# Shaping a minibinder for a bacterial TIR domain

The surface this binder covered centered on a single helix, where hydrophobic side chains surrounded a glycine. A neighboring helix extended the patch, and loops rich in charged and polar residues formed its rim. The target was the CD-NTase-associated protein 12/Pycsar effector protein TIR domain-containing protein from Bacillota.

Target sequence: MAELTGNRKSGNFRSKPTQTQEYERDANIFIVHGHDTLARIELKDYLQNTLGFPAPVILAELPDCGRTIIEKFEEQADQADIVFVLLTPDDFNHENQARARQNVIFELGYFIGKMGRKSGRVILLSKGNLDIPSDLSGILRIDIGQGIRTAGEDIRKAVKKALEAI

Starting binder, 87 residues: MSAEEEQRDNVINYLAFILMTGGIKAYEAYKRSKEALKFLVEKGKSASDDELKNEIFEFLKEYIGEEKAEKAAEEVLKLLKELLALQ

In silico complex, binder last:
């Protein structure tokens, strides 16, 4: 319970030396998603209301990858400590095999390149049998086909490991 | 957006994904992927699948190495063929 008050007089607002309580749930969590609004809402609710994190930031797919849009995305994404990427059946190839939207794949590539494959800070949540990129070695993938809460322990473990890597 | 335009964006985004996992910054990855796709579509008017796959492979191996580029080239070829079929 000690030291619930912050030190507002610090000359460096990035430093919080008066905060002796654990603030592990203060990590900036970002969610990348396609069109599966239910999965996004369930994940946000679980992270915020069950695991106690600040509200996750929702990164919508990039609809147009022009320079200005990409640069605005990078500015927003720079704040992420942990990113969840929802891989859901949003499109179909010519063989009628389900796949995630490729704008989601673009954002996945960004976070893999930025955070590193083995950081544990990029977490894939997949739903359905998808035709996805083979180049995802080192990235944790959790099946959410039976819902976010059914995968909750795996998500909690992944978040714990990601927090240790920050 | 037409089906062709959407699939063009799909190929660009997949190529950019590969480049970004190889360490290229997002705008540069997107820009290089657009240029590569323009070349590949033009080539696809007369090239065999094997020739297209090789062009994709040569483009990618600089960024992700030879072993990964071989697998990725096959994946990109599938998306490219979907685009070419829409033209």

All structures here were computed, and the effects on binding are estimates that have not been tested experimentally.

The binder laid helix 1 across the central patch, with helices 2 and 4 reaching its flanks. Each design was made from the best design so far, and edits were carried forward only where stated.

## The central patch and its flanks

The first design combined Phe17Ile + Glu82Asp. In binder helix 1, Phe17 had nestled among the target's Ile105, Leu108, Gly109, Pro133 and Leu136. In helix 4, Glu82 had touched target Asn93 and His94 and formed a salt bridge with Arg99. Predicted affinity decreased sharply, and the binder could not be placed reliably. Both shorter side chains may have fallen short of their partners, but their effects could not be separated.

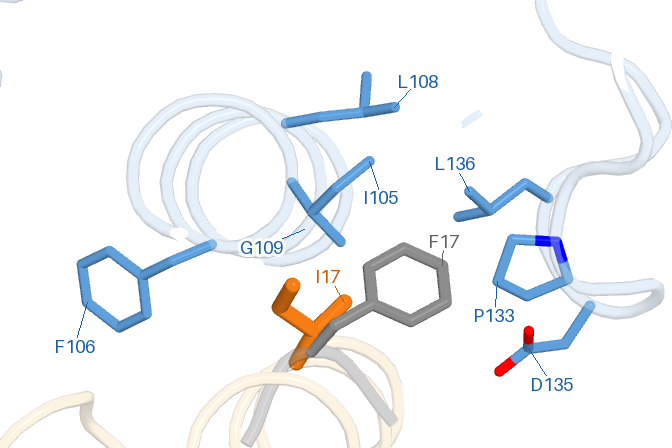
Phe17Ile, with the old side chain in gray, the new one in orange, and target residues including Ile105, Leu108 and Leu136 in blue. Throughout, dashed lines are the polar contacts of just the one model drawn; some don't hold up in repeat predictions, and the text doesn't count them.

Lys68Arg changed a helix 4 lysine that had formed a salt bridge with target Asp135, close to the like charge of target Arg117. The modelled interaction got stronger, and the edit was kept. Arginine retained both relationships and also rested against Asp135, which may have helped in this setting.

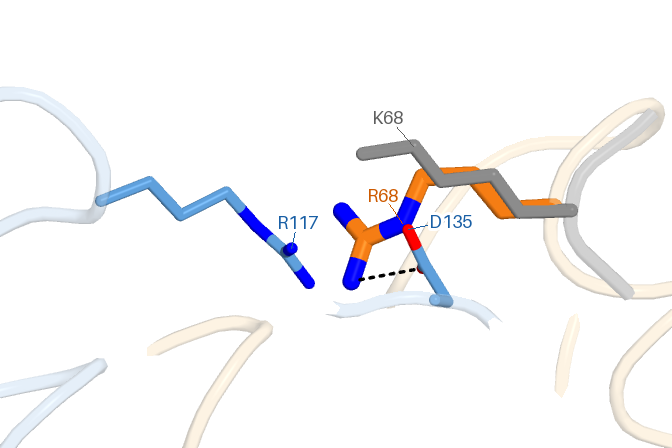
Lys68Arg beside target Arg117 and Asp135.

Ala26Lys + Arg68Lys paired a helix 2 edit with a return to lysine opposite target Asp135. Binder Ala26 had sat against target Glu74 and Tyr110, its backbone hydrogen bonded to Glu74. The predicted effect was strongly negative, with no dependable placement of the binder. Since only Lys26 distinguished this design from the start, a long side chain probably did not fit there.

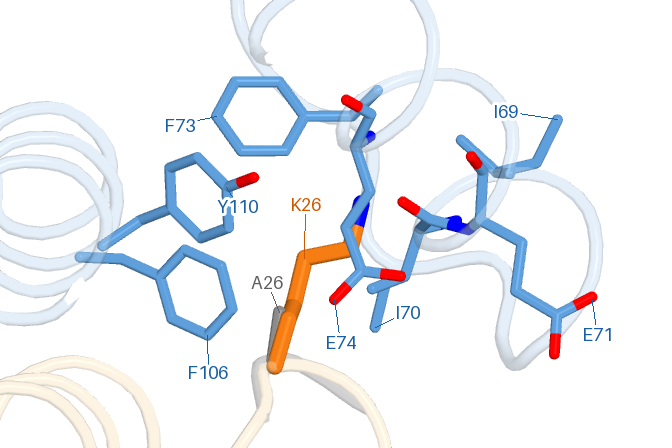
Ala26Lys laid onto the earlier design's pose, near target Ile70, Glu74, Phe106 and Tyr110.

Glu82Tyr replaced the binder glutamate that met target Asn93, His94 and Arg99. The modelled interaction got weaker. Tyrosine touched only His94, and binder Gln7 also lost its hydrogen bond to Arg99. Giving up these polar links was a plausible cost.

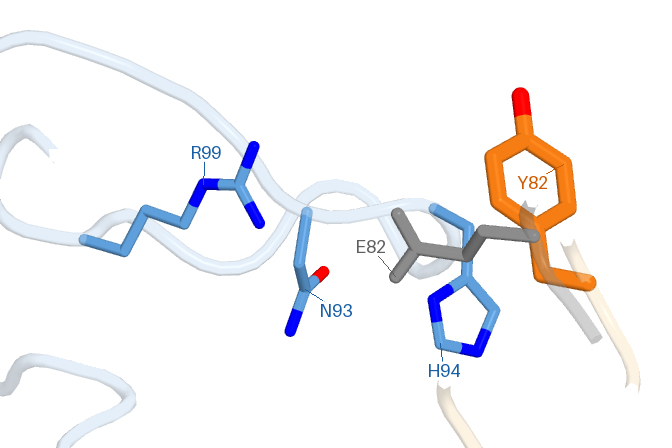
Glu82Tyr with target Asn93, His94 and Arg99.

## Along binder helix 1

Ile18Tyr altered a binder residue that had made no lasting contact with the target. Predicted affinity increased, and Tyr18 joined Arg68 in the best design so far. The new ring reached target Asp135, while binder Tyr14 gained hydrogen bonds to the backbone of target Asp131 and Ile132. The larger side chain may have helped seat the helix against this loop.

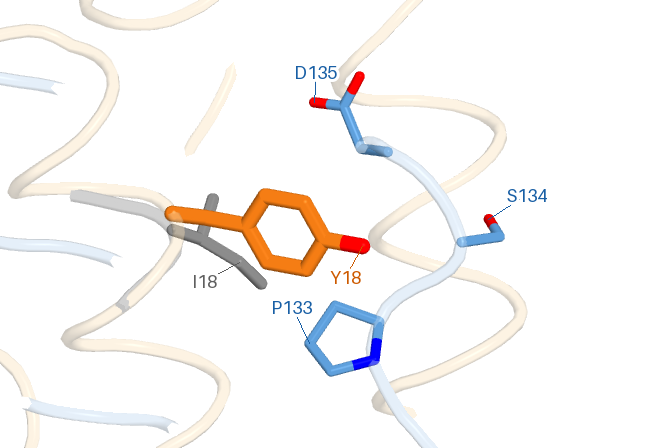
Ile18Tyr next to target Pro133, Ser134 and Asp135.

Tyr14Trp enlarged the binder residue that made those backbone bonds and lay against target Ile105, Ile132 and Pro133. Predicted affinity hardly moved. Tryptophan covered Asp131, Ile132 and Pro133 without the hydrogen bonds, suggesting an even trade of polar bonding for surface contact.

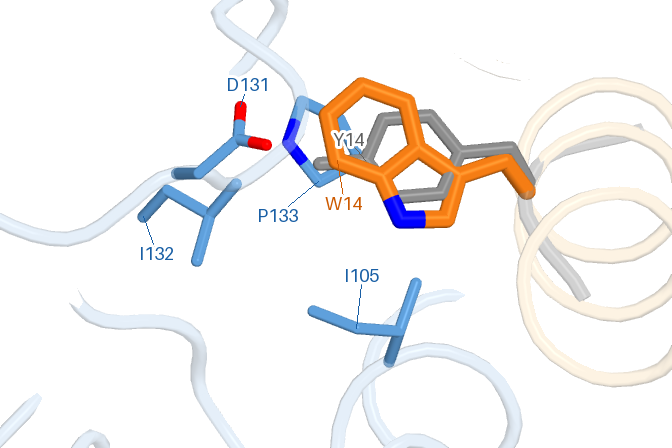
Tyr14Trp among target Ile105, Asp131, Ile132 and Pro133.

Binder Met20, which lay across target Phe106, Gly109 and Tyr110, was changed in Met20Leu. The predicted effect was neutral. Leucine met the same residues, apparently serving as well as the similarly sized methionine.

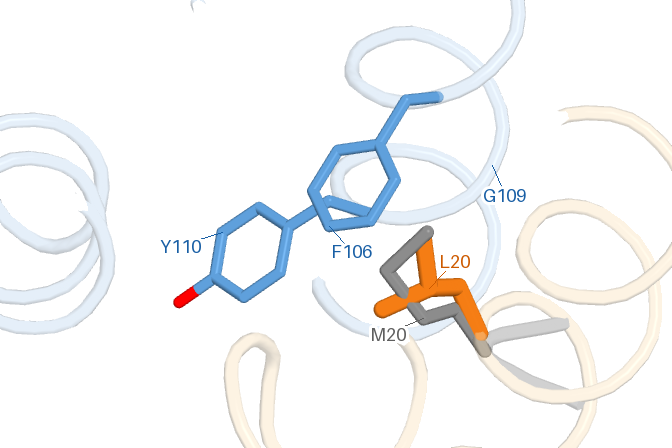
Met20Leu facing target Phe106, Gly109 and Tyr110.

Met20Tyr put an aromatic ring where methionine had covered that same patch. The modelled interaction got much weaker. Tyrosine kept the same partners, so those contacts did not explain the drop. Binder Ala26 and Tyr30 lost packing against target Phe106 and Asp64, respectively, hinting that the rigid ring disturbed helix 2.

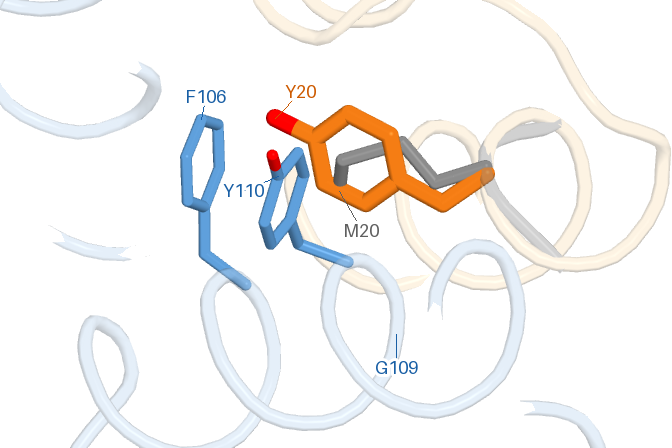
Met20Tyr facing target Phe106, Gly109 and Tyr110.

Asn10Glu added a negative charge where the binder's asparagine had leaned on target Gln102. Predicted affinity stayed about level. Glutamate formed a salt bridge with target Arg99 and a hydrogen bond with Gln102, but these may only have repaid the cost of drawing a charge out of water.

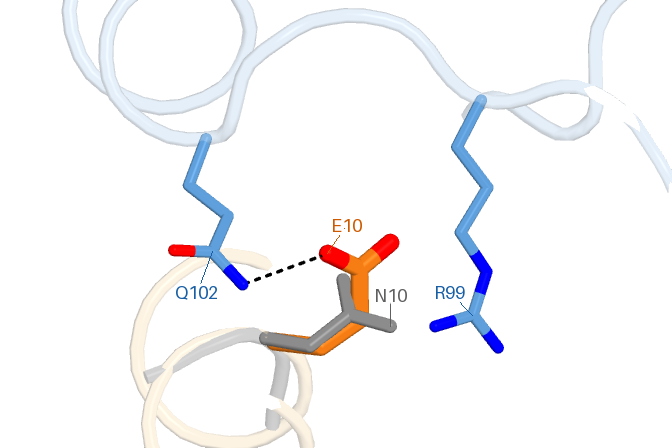
Asn10Glu near target Arg99 and Gln102.

Phe17Tyr added a hydroxyl to the binder ring surrounded by target Ile105, Leu108, Gly109, Ile112, Pro133 and Leu136. The modelled interaction was about as strong as before. Tyrosine lost Leu136 but kept the others and hydrogen bonded to the backbone of target Asp135. Preserving the ring probably preserved most of the fit.

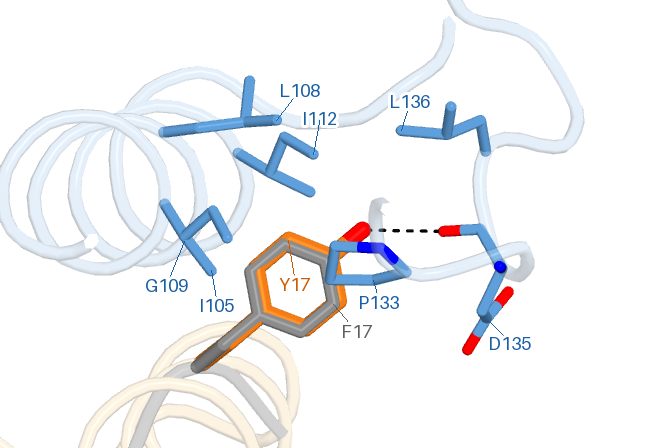
Phe17Tyr amid target residues including Ile105, Leu108, Pro133 and Asp135.

## The polar rim

Arg68Lys, now on its own, replaced the binder arginine paired with target Asp135. There was little change in predicted affinity. Lysine both kept the salt bridge and lay against Asp135, while binder Tyr18 shifted to target Pro133. Arginine's earlier advantage therefore seemed to depend on its surroundings.

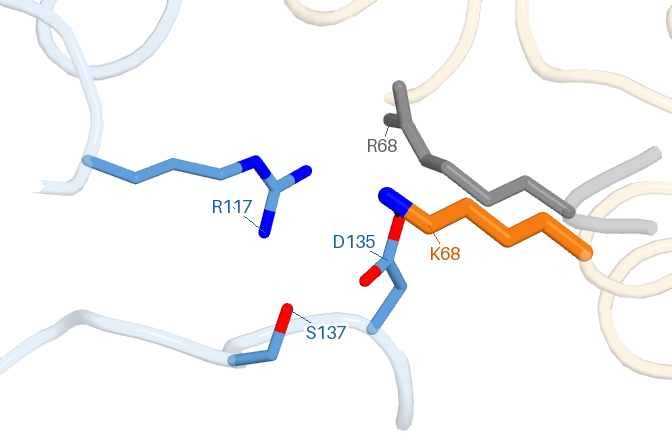
Arg68Lys with target Arg117, Asp135 and Ser137.

Glu82Phe revisited a binder glutamate that, in the best design so far, touched only target His94. The predicted effect was negligible, and phenylalanine kept that contact. Unlike the earlier tyrosine, it displaced no steady salt bridge, which could explain the difference.

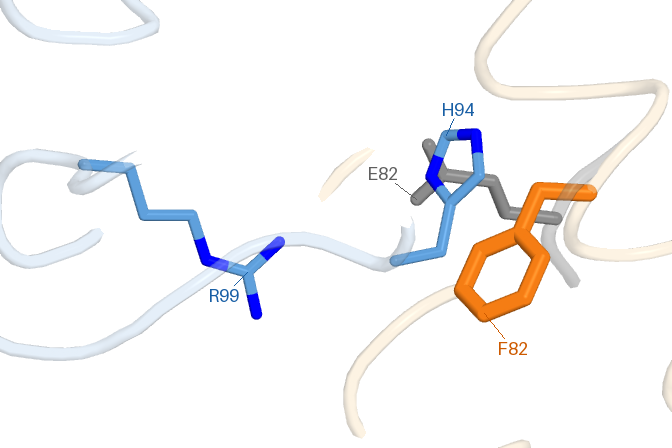
Glu82Phe beside target His94 and Arg99.

In binder helix 2, Tyr30His shrank a ring that had touched target Asp64, Ile70 and Phe106 and hydrogen bonded to Asp64. Predicted affinity held steady. Histidine retained only Phe106, suggesting that the other contacts contributed little.

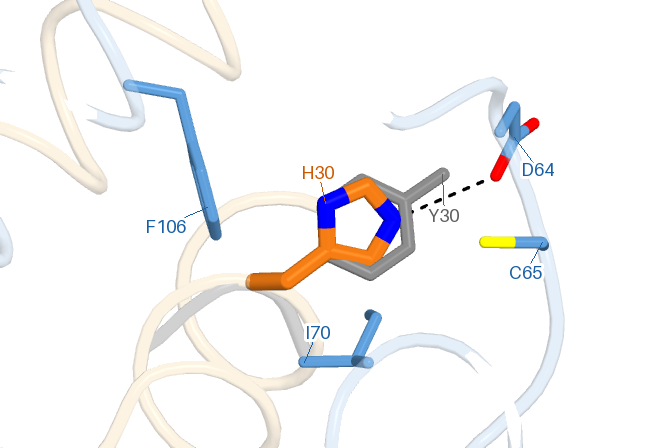
Tyr30His near target Asp64, Cys65, Ile70 and Phe106.

Asn10His placed a polar ring where the binder's asparagine had met target Gln102. The modelled interaction got neither clearly stronger nor weaker. Histidine reached target Arg99 and hydrogen bonded to Gln102 and Asp131. As with glutamate, the new bonds perhaps just replaced bonds to water.

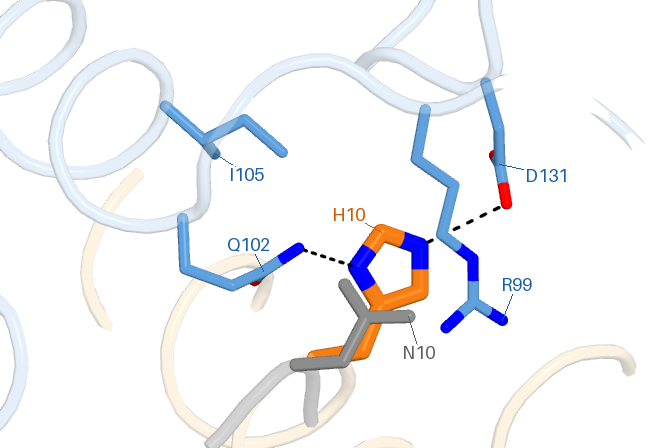
Asn10His with target Arg99, Gln102, Ile105 and Asp131.

Tyr30Lys exchanged the binder ring beside target Asp64, Ile70 and Phe106 for a flexible, charged chain. Predicted affinity was essentially unchanged. Lysine still touched Ile70 and Phe106, presumably through its hydrocarbon stem, and binder Lys34 formed a salt bridge with Asp64 that may have offset the lost hydrogen bond.

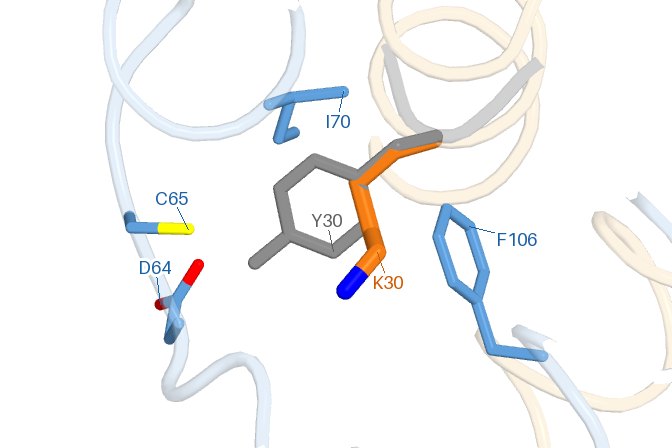
Tyr30Lys near target Asp64, Cys65, Ile70 and Phe106.

Asp9Leu + Tyr14Trp combined two edits in helix 1. Binder Asp9 had sat near the like charge of target Asp64, while Tyr14 had touched target Ile105 and the loop from Asp131 to Pro133. The predicted effect was positive, and both edits were kept. Leucine settled against target Gln102, and tryptophan spanned Ile105 and the loop. Because Tyr14Trp alone had been neutral, the gain probably came from Leu9 replacing repulsion with packing, although the two edits may have cooperated.

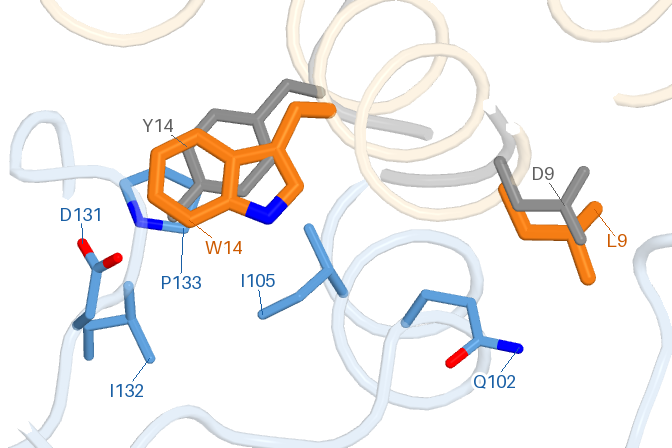
Asp9Leu + Tyr14Trp with target Gln102, Ile105, Asp131, Ile132 and Pro133.

## The whole interface

The best design overall carried Asp9Leu + Tyr14Trp + Ile18Tyr + Lys68Arg. Its interface was predicted with confidence, and its modelled interaction was far stronger than that of the starting binder.

Final sequence: MSAEEEQRLNVINWLAFYLMTGGIKAYEAYKRSKEALKFLVEKGKSASDDELKNEIFEFLKEYIGEERAEKAAEEVLKLLKELLALQ

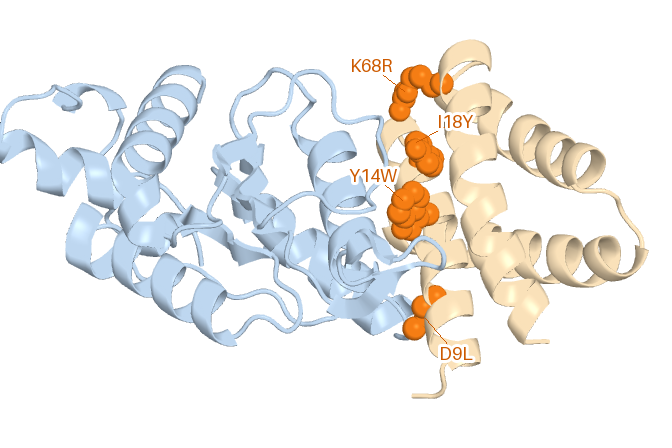
The final complex, with the target in pale blue, the binder in pale orange, and side chains that differ from the start as orange spheres.

At the center, the predictions favored phenylalanine or tyrosine at binder position 17, among target Ile105, Leu108 and Pro133, and methionine or leucine at position 20, over target Gly109. They also favored aromatic residues at binder positions 14 and 18, along the target loop from Asp131 to Asp135.

Around that core, they favored a small residue at binder position 26, a positive charge at 68 facing target Asp135, and probably leucine over an acid at 9. Glutamate suited binder position 82 where it could reach target Arg99, while positions 10 and 30 tolerated different side chains without a predicted gain. The edits to avoid, by these predictions, were tyrosine at 20 or 82, lysine at 26, and shortening the side chains at 17 and 82 together.